Mutating a nanobody against a Panagrolaimus lipase

The target was a triacylglycerol lipase from the nematode Panagrolaimus, possibly just one domain of the protein. Its sequence was: MQIKIRRLIEAVYNYTDSKVDIIAHSLGAAVSRKAILGGKCVDTNETIGDPLTFMIDTFISLAGVAYGAESCPIFLESCNEKNGFNCKSGFIHDINAPNYRYEGDYSYYIYSNDDLIIGKNCCGHFCPELKNATDKSEHNDQNHLTIVSKTIEIQYTMLTEHFVIKDEQKDPK

The binder was a 115-residue nanobody, numbered sequentially here rather than by an antibody scheme, which began as: QVQLQESGGGLVQAGGSLRLSCAASGSILRIGTTTWYRQAPGKQREWVATMLYDGNIQYASSVEGRFTLSRDNAKNTVYLQMNSLKPEDTAVYYCNLSRFKIRYWGQGTQVTVSS

Folding the sequences together gives this model.
């Protein structure tokens, strides 16, 4: 999966001669972060490649698995502690090991406090928190899926203006 | 309009050192991402190193430990210090600056490493 994502990033970057924007939902956020980071596969130690950070303008983690999912969500196929999305896994540790923003020039995370799939506490970390992010967008009353459609304008402004719209600037009721 | 000028290339023996400079017009280097590429004759352009937005640095595995990026904001210049040079480092080195989605290129500086 990471290799295919890397090839797509490289193809878009080279074809457009422009940095790439990425919006990644749920577990796609974790897989995409590893694709950008590169290095070696956690379980096989096979080489993935050098970092692709220089190709990325804006990375958005949309209801993303950053530090894991609090309880192994029923839509995930694996919660193992090696290459799974459990907060204790080697994979989750690997993508959070760098102490700097590697996902692109700008990085954001969008989450809902009422997202029961991702949860809040992942081994003492906030599950959806993207380490060293540029900024964040916090919401309530959205689930793991509705957050996607509800935040389209916020996503757009992150990509085009590198700015986070605050709650009072959202669409009126 | 931003212009980039690379300098510091030349001929050096294997094991030697060179320092490349990338000077920009205006004060744009501190607010963008600066990337060095190189291209040997008949080969594809190769990523060498990037100074990220926040000042963190990434190197290609082929040069890590030998090359060092630095920035002098007062001179609006990024430097690539190349130590322990090898014949395979022979290439034209290009500086690239990107701010948002706009990329600016220099003309390149030749580095030749003799054995």
């Amino acid at each position: 999966m990471q290799i295919k994502i890397r090839r797509l990033i490289e193809a878009v970057y080279n074809y457009t001669d422009s940095k790439v924007d990425i919006i990644a939902h749920s577990l796609g956020a974790a897989v995409s972060r590893k694709a950008i980071l590169g290095g070696k596969c956690v379980d096989t130690n096979e080489t993935i490649g050098d970092p692709l950070t220089f190709m990325i303008d804006t990375f958005i983690s949309l209801a993303g698995v950053a530090y894991g999912a609090e309880s192994c969500p029923i839509f995930l196929e694996s919660c193992n502690e090696k290459n799974g999305f459990n907060c204790k896994s080697g994979f989750i540790h690997d993508i959070n090991a760098p102490n700097y923003r590697y996902e692109g020039d700008y990085s954001y995370y969008i989450y809902s406090n009422d997202d029961l799939i991702i949860g809040k506490n992942c081994c003492g970390h906030f599950c959806p928190e993207l380490k060293n992010a540029t900024d964040k967008s916090e919401h309530n009353d959205q689930n793991h899926l509705t957050i996607v459609s509800k935040t389209i304008e916020i996503q757009y402004t992150m990509l085009t203006e590198h700015f986070v719209i605050k709650d009072e600037q959202k669409d009126p009721k | 309009q931003v212009q980039l000028q690379e300098s510091g290339g030349g001929l050096v023996q294997a094991g030697g050192s060179l320092r490349l400079s990338c000077a920009a017009s205006g004060s744009i280097l501190r607010i963008g991402t600066t990337t060095w590429y190189r291209q040997a004759p008949g080969k594809q352009r190769e990523w060498v190193a990037t100074m990220l937005y926040d000042g963190n640095i990434q190197y290609a595995s082929s040069v890590e430990g030998r090359f060092t990026l630095s920035r002098d904001n007062a001179k609006n210049t990024v430097y690539l210090q190349m130590n322990s040079l090898k014949p395979e480092d022979t290439a034209v080195y290009y500086c690239n600056l990107s701010r948002f989605k706009i990329r600016y290129w220099g003309q390149g500086t030749q580095v030749t490493v003799s054995s």

The site on the target included helical Y13, T53 and F54, strand residues D21, D57 and Y106, and loop residues such as D17, K19, P51, Y100, R101 and D105. All structures and binding outcomes here were computed, and none came from an assay. Each variant was built on and compared with the best design up to that point, called the working design.

The first variant was T33->S + F100->S. The binder's T33, in CDR1, had hydrogen-bonded to target D105, and its F100, in CDR3, had rested against target H162. With these swapped in, the binder ended up stronger in the prediction, and both were kept. S33 bonded to target K19 as well as D105, S100 only grazed the target, and binder D54 gained a salt bridge to target R101. A small hydroxyl may have fitted well between two opposite charges, though the mutations were not separated.

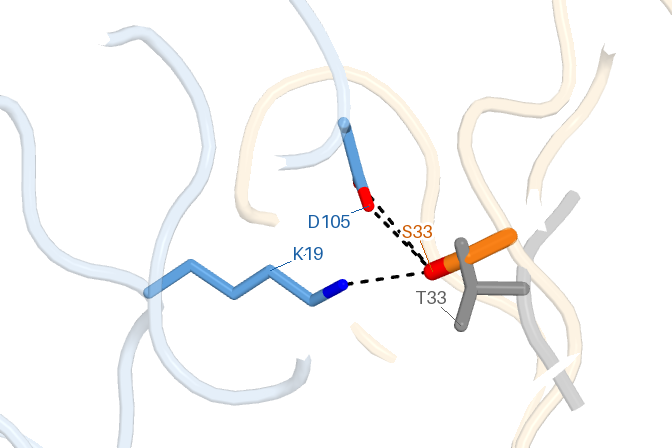
T33->S beside target K19 and D105, with the old side chain gray, the new one orange and target residues blue. The close-ups each come from a single predicted structure, whose polar contacts are dashed; the text counts only contacts that most of the models share.

Next came T50->Q + Q58->R in CDR2, where T50 had touched target F54, and Q58 had lain against target P51 and T53, hydrogen-bonding to the latter. This variant showed a large loss in predicted affinity. No reliable binding mode emerged, so any explanation is tentative, but longer polar side chains may have suited this largely nonpolar patch poorly.

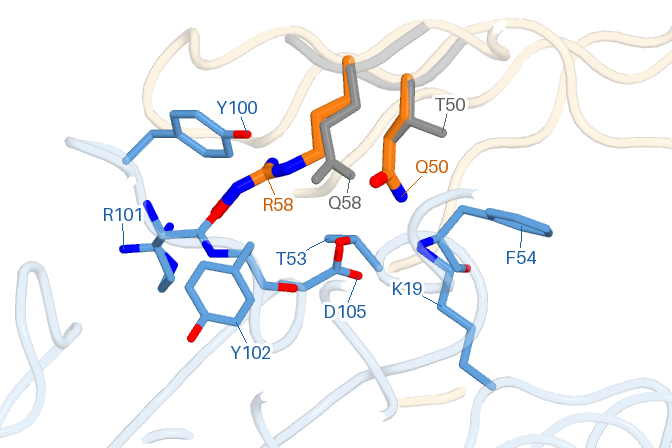
T50->Q and Q58->R with target T53, F54, Y100 and neighbors.

L52->N + N56->V + R103->N changed two loops. In CDR2, L52 had touched target T53 and N56 target Y100, while R103 in CDR3 had hydrogen-bonded to target Y13 and formed a salt bridge with D17. Modelled binding was stronger than that of the working design, and all three were carried forward. V56 lay against the Y100 ring, a reasonable place for a nonpolar group, while both asparagines hardly reached the target. Framework R45 took over the salt bridge to D17, and binder Y53 gained hydrogen bonds to target R101 and the D105 backbone, which may have offset the lost arginine.

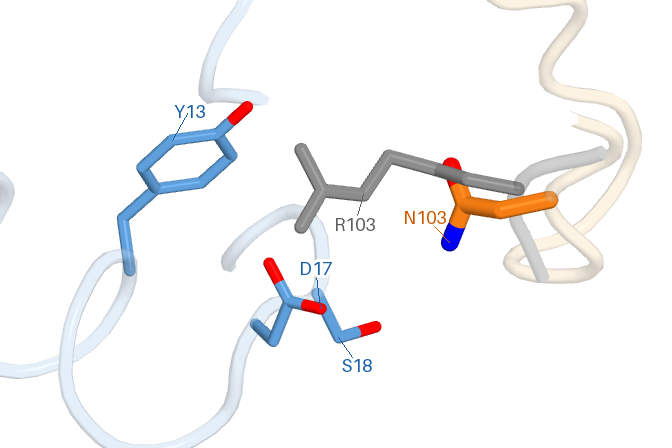
R103->N near target Y13, D17 and S18.

Y53->S + V56->I replaced the tyrosine that made those bonds and leaned on target D105 and Y106, along with the valine against target Y100. Once these were introduced, predicted binding was neither tighter nor weaker, and the working design stayed. I56 still met Y100, but S53 made no lasting contact. Either the tyrosine mattered less than its contacts suggested, or isoleucine compensated.

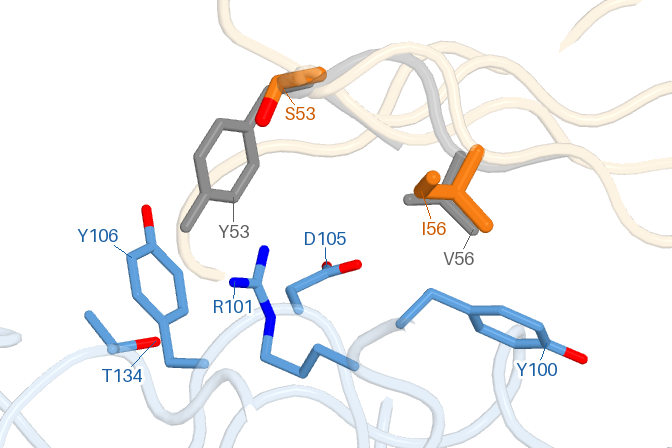
Y53->S and V56->I with target Y100, R101, D105 and Y106.

S33->T + S100->F restored two original residues. S33 was now bonded to target D105, and S100 brushed target D57 and H162. The pair made for a worse predicted binder. T33 kept the D105 bond and F100 regained H162, so the contacts did not explain the drop, but the serines had now been favored together in two backgrounds.

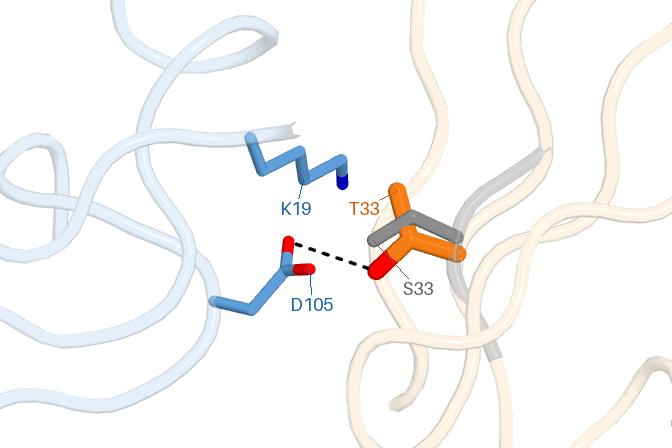
S33->T beside target K19 and D105.

S33->N + N103->Y again replaced the partner of target D105, together with an asparagine that skimmed target D17 and S18. In this variant the binder's computed hold was weaker. N33 still bonded to D105, and Y103 lay along target S18 and K19, bonding to the K19 backbone. However, binder K101 lost its salt bridge to target D57, which perhaps outweighed the additions.

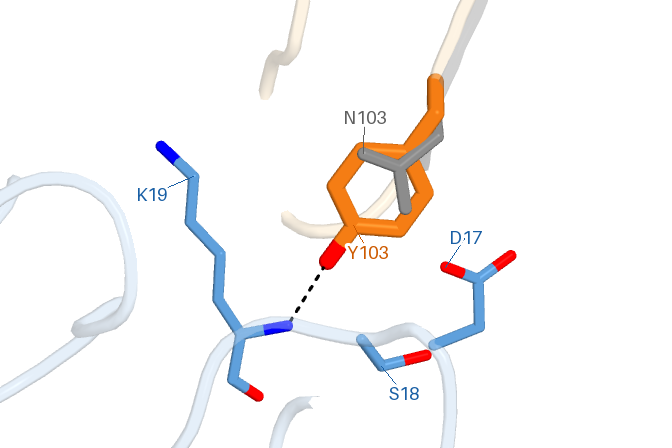
N103->Y with target D17, S18 and K19.

G32->A + T50->F altered a CDR1 glycine with no persistent contact and the threonine against target F54. The swap gave a stronger predicted binder, which became the working design. F50 covered both T53 and F54 of the target, and binder T35 now met F54 too, although framework W47 lost target P51. Burying an aromatic ring against another is the likeliest explanation, but A32, while still making no steady contact, could have helped by stiffening its loop.

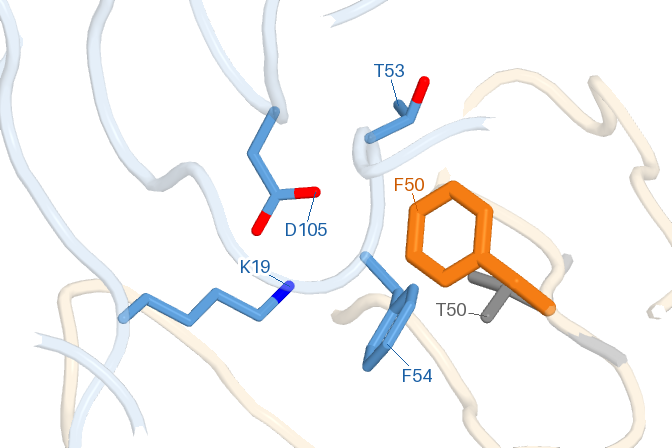
T50->F with target T53, F54, K19 and D105.

Q58->K + S98->E put charges in place of the glutamine on target P51 and T53 and a CDR3 serine touching target K19. The result was a steep fall in computed affinity. The complex could not be placed with confidence, so there was no evidence that glutamate paired with K19. Losing the glutamine's bond to T53 may have contributed.

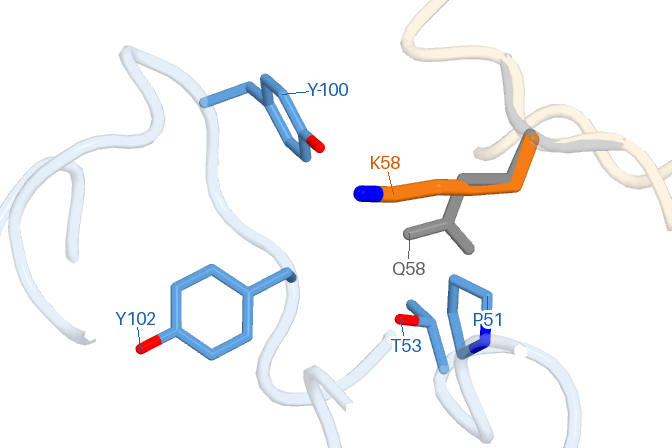
Q58->K, laid onto the earlier design's pose, near target P51, T53, Y100 and Y102.

T35->E + V56->I changed the binder residues resting on target F54 and Y100, respectively. Predicted binding was weaker than the working design's. Yet E35 kept F54 and formed a salt bridge with target K19, while I56 touched target Y100 and R101. Since I56 had appeared in a neutral variant, glutamate was the likelier cause, perhaps because stripping water from a charge beside F54 cost more than the bridge returned.

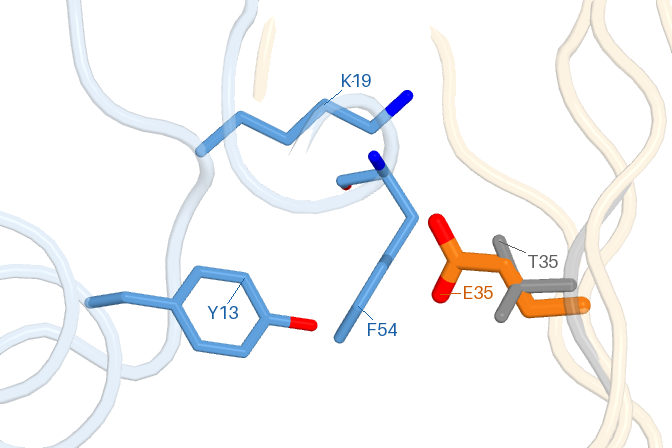
T35->E with target Y13, K19 and F54.

Y53->N + Q58->K replaced the tyrosine on target R101, D105 and Y106 and the glutamine on target P51 and T53. With both introduced, the binder became much weaker in the model. N53 preserved both of the tyrosine's hydrogen bonds, whereas K58 left P51 and T53 for target Y100. Given that serine had been tolerated at binder position 53, suspicion fell mainly on the loss of Q58.

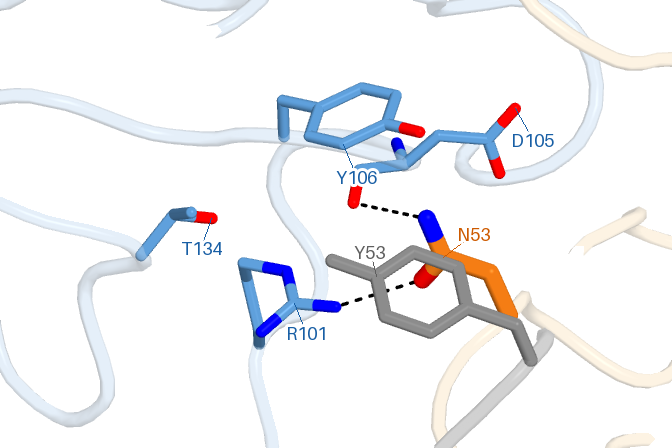
Y53->N with target R101, D105, Y106 and T134.

S33->F + Y53->A + V56->P affected the serine bridging target K19 and D105, that same tyrosine, and the valine on target Y100. These made for a far worse predicted binder. F33 pressed against target D105 and Y106 without the serine's hydrogen bonds, A53 lost contact, and P56 stayed on Y100. Covering an aspartate with a ring while removing its bonding partners was probably costly, and proline may have strained CDR2.

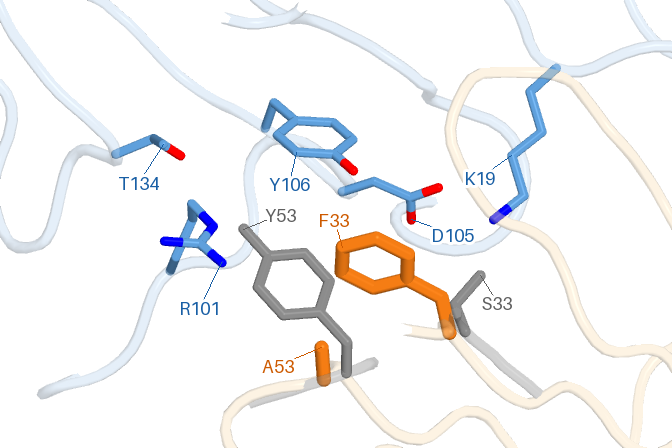
S33->F and Y53->A with target K19, R101, D105 and Y106.

F50->E + Q58->T changed the two binder residues flanking target T53, which also touched target F54 and P51, respectively. The modelled hold on the target was much weaker. No dependable pose was found, but a carboxylate was presumably a poor substitute for the ring, and threonine may have been too short to replace glutamine.

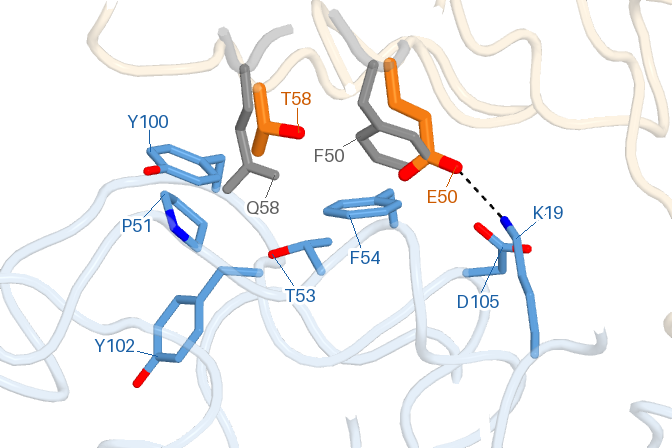
F50->E and Q58->T around target P51, T53 and F54.

In I31->F + S33->R + F50->V, the original CDR1 isoleucine had only grazed target Y106, S33 had bridged target K19 and D105, and F50 had covered target T53 and F54. The binder ended up far weaker by prediction, with an uncertain pose. Valine resembles the threonine that had served earlier at position 50, so a bulky arginine beside target K19 may have been the greater problem.

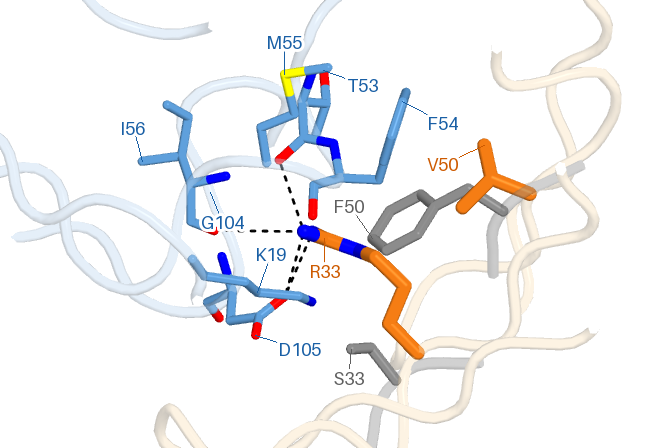
S33->R and F50->V with target K19, T53, F54 and D105.

I31->L + F50->K + S98->N altered the binder's light contact with target Y106, its ring on T53 and F54, and its serine beside K19. Computed affinity dropped sharply. Again the binding mode was unresolved. Lysine, which would bring a charge to F54 and near the target's own K19, was the most plausible culprit.

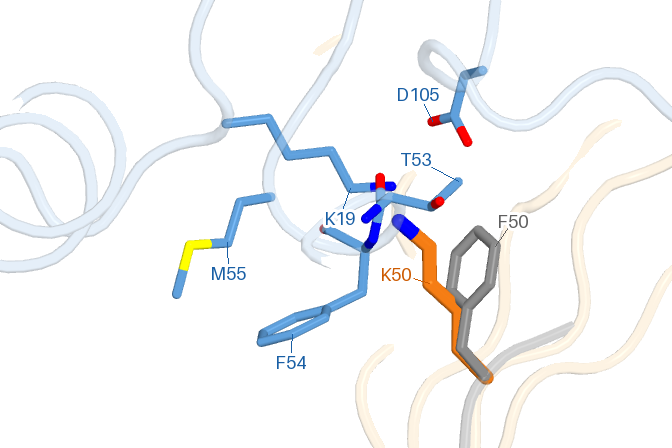
F50->K, laid onto the earlier design's pose, near target K19, T53 and F54.

F50->N + N52->Y + D54->S replaced three CDR2 residues: the ring on target T53 and F54, an asparagine just reaching target R101 and D105, and the aspartate paired with R101. Predicted binding fell far below that of the working design. Without a trustworthy pose, the loss of nonpolar contact could not be told apart from the broken salt bridge or crowding by tyrosine.

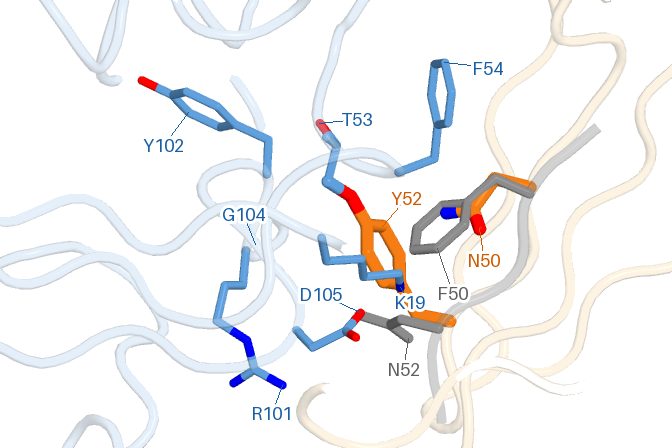
F50->N and N52->Y with target T53, F54, R101 and D105.

V56->I + S98->T added one carbon each to the residues touching target Y100 and K19. The binder became neither tighter nor weaker in the computation, and the mutations were not kept. I56 additionally reached target R101, T98 stayed against K19, and binder S33 lost its K19 bond. Both positions seemed to accept modest enlargement without clear benefit.

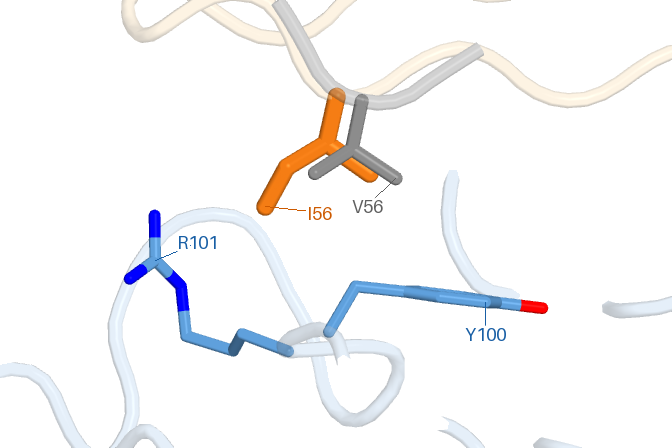
V56->I beside target Y100 and R101.

T35->R + N52->H replaced the threonine on target F54 and the asparagine at the edge of target R101 and D105. The pair made for a much worse predicted binder. R35 formed a salt bridge with D105 and bonded to the F54 backbone, but sat close to the positive target K19. H52 bonded to R101 and the D105 backbone, while binder Y53 lost those same bonds and S33 lost K19. Repulsion and the displacement of existing bonds probably outweighed the new contacts.

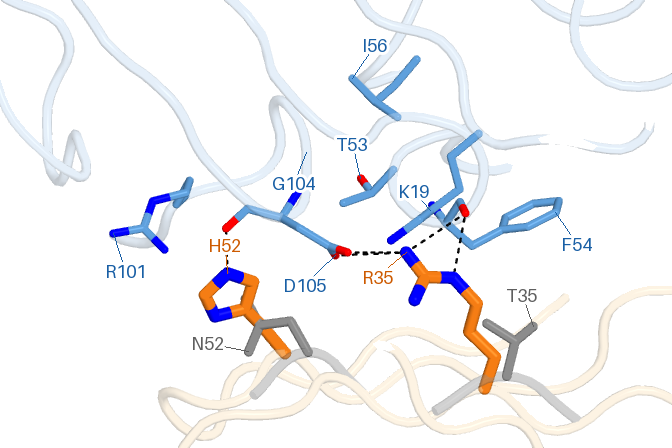
T35->R and N52->H with target K19, F54, R101 and D105.

The best design overall carried G32->A + T33->S + T50->F + L52->N + N56->V + F100->S + R103->N. It was predicted to bind far better than the start, with a confidently modelled interface. Its sequence was: QVQLQESGGGLVQAGGSLRLSCAASGSILRIASTTWYRQAPGKQREWVAFMNYDGVIQYASSVEGRFTLSRDNAKNTVYLQMNSLKPEDTAVYYCNLSRSKINYWGQGTQVTVSS

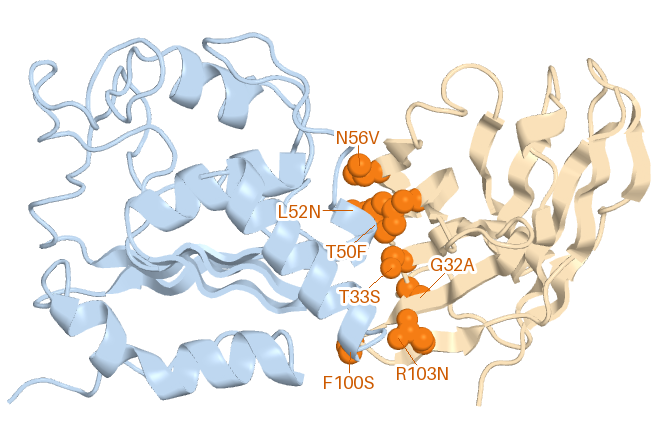
The final complex, with the target pale blue, the binder pale orange and side chains that differ from the start as orange spheres.

Although no mutation was tested alone, the predictions favored a largely nonpolar cover for target F54, made of binder F50, T35, Y37 and W47, with binder Q58 on target P51 and T53. Around it they favored a small serine at binder position 33 between target K19 and D105, valine or isoleucine at 56 against target Y100, and serine at 100 with asparagine at 103. Salt bridges joined binder R45, D54 and K101 to target D17, R101 and D21, respectively, while binder Y53 appeared replaceable by serine. The changes to avoid, as modelled, were a charge at 35, a charge or amide at 50, anything larger than serine at 33, and replacement of Q58, even where they offered a new salt bridge or extra contact.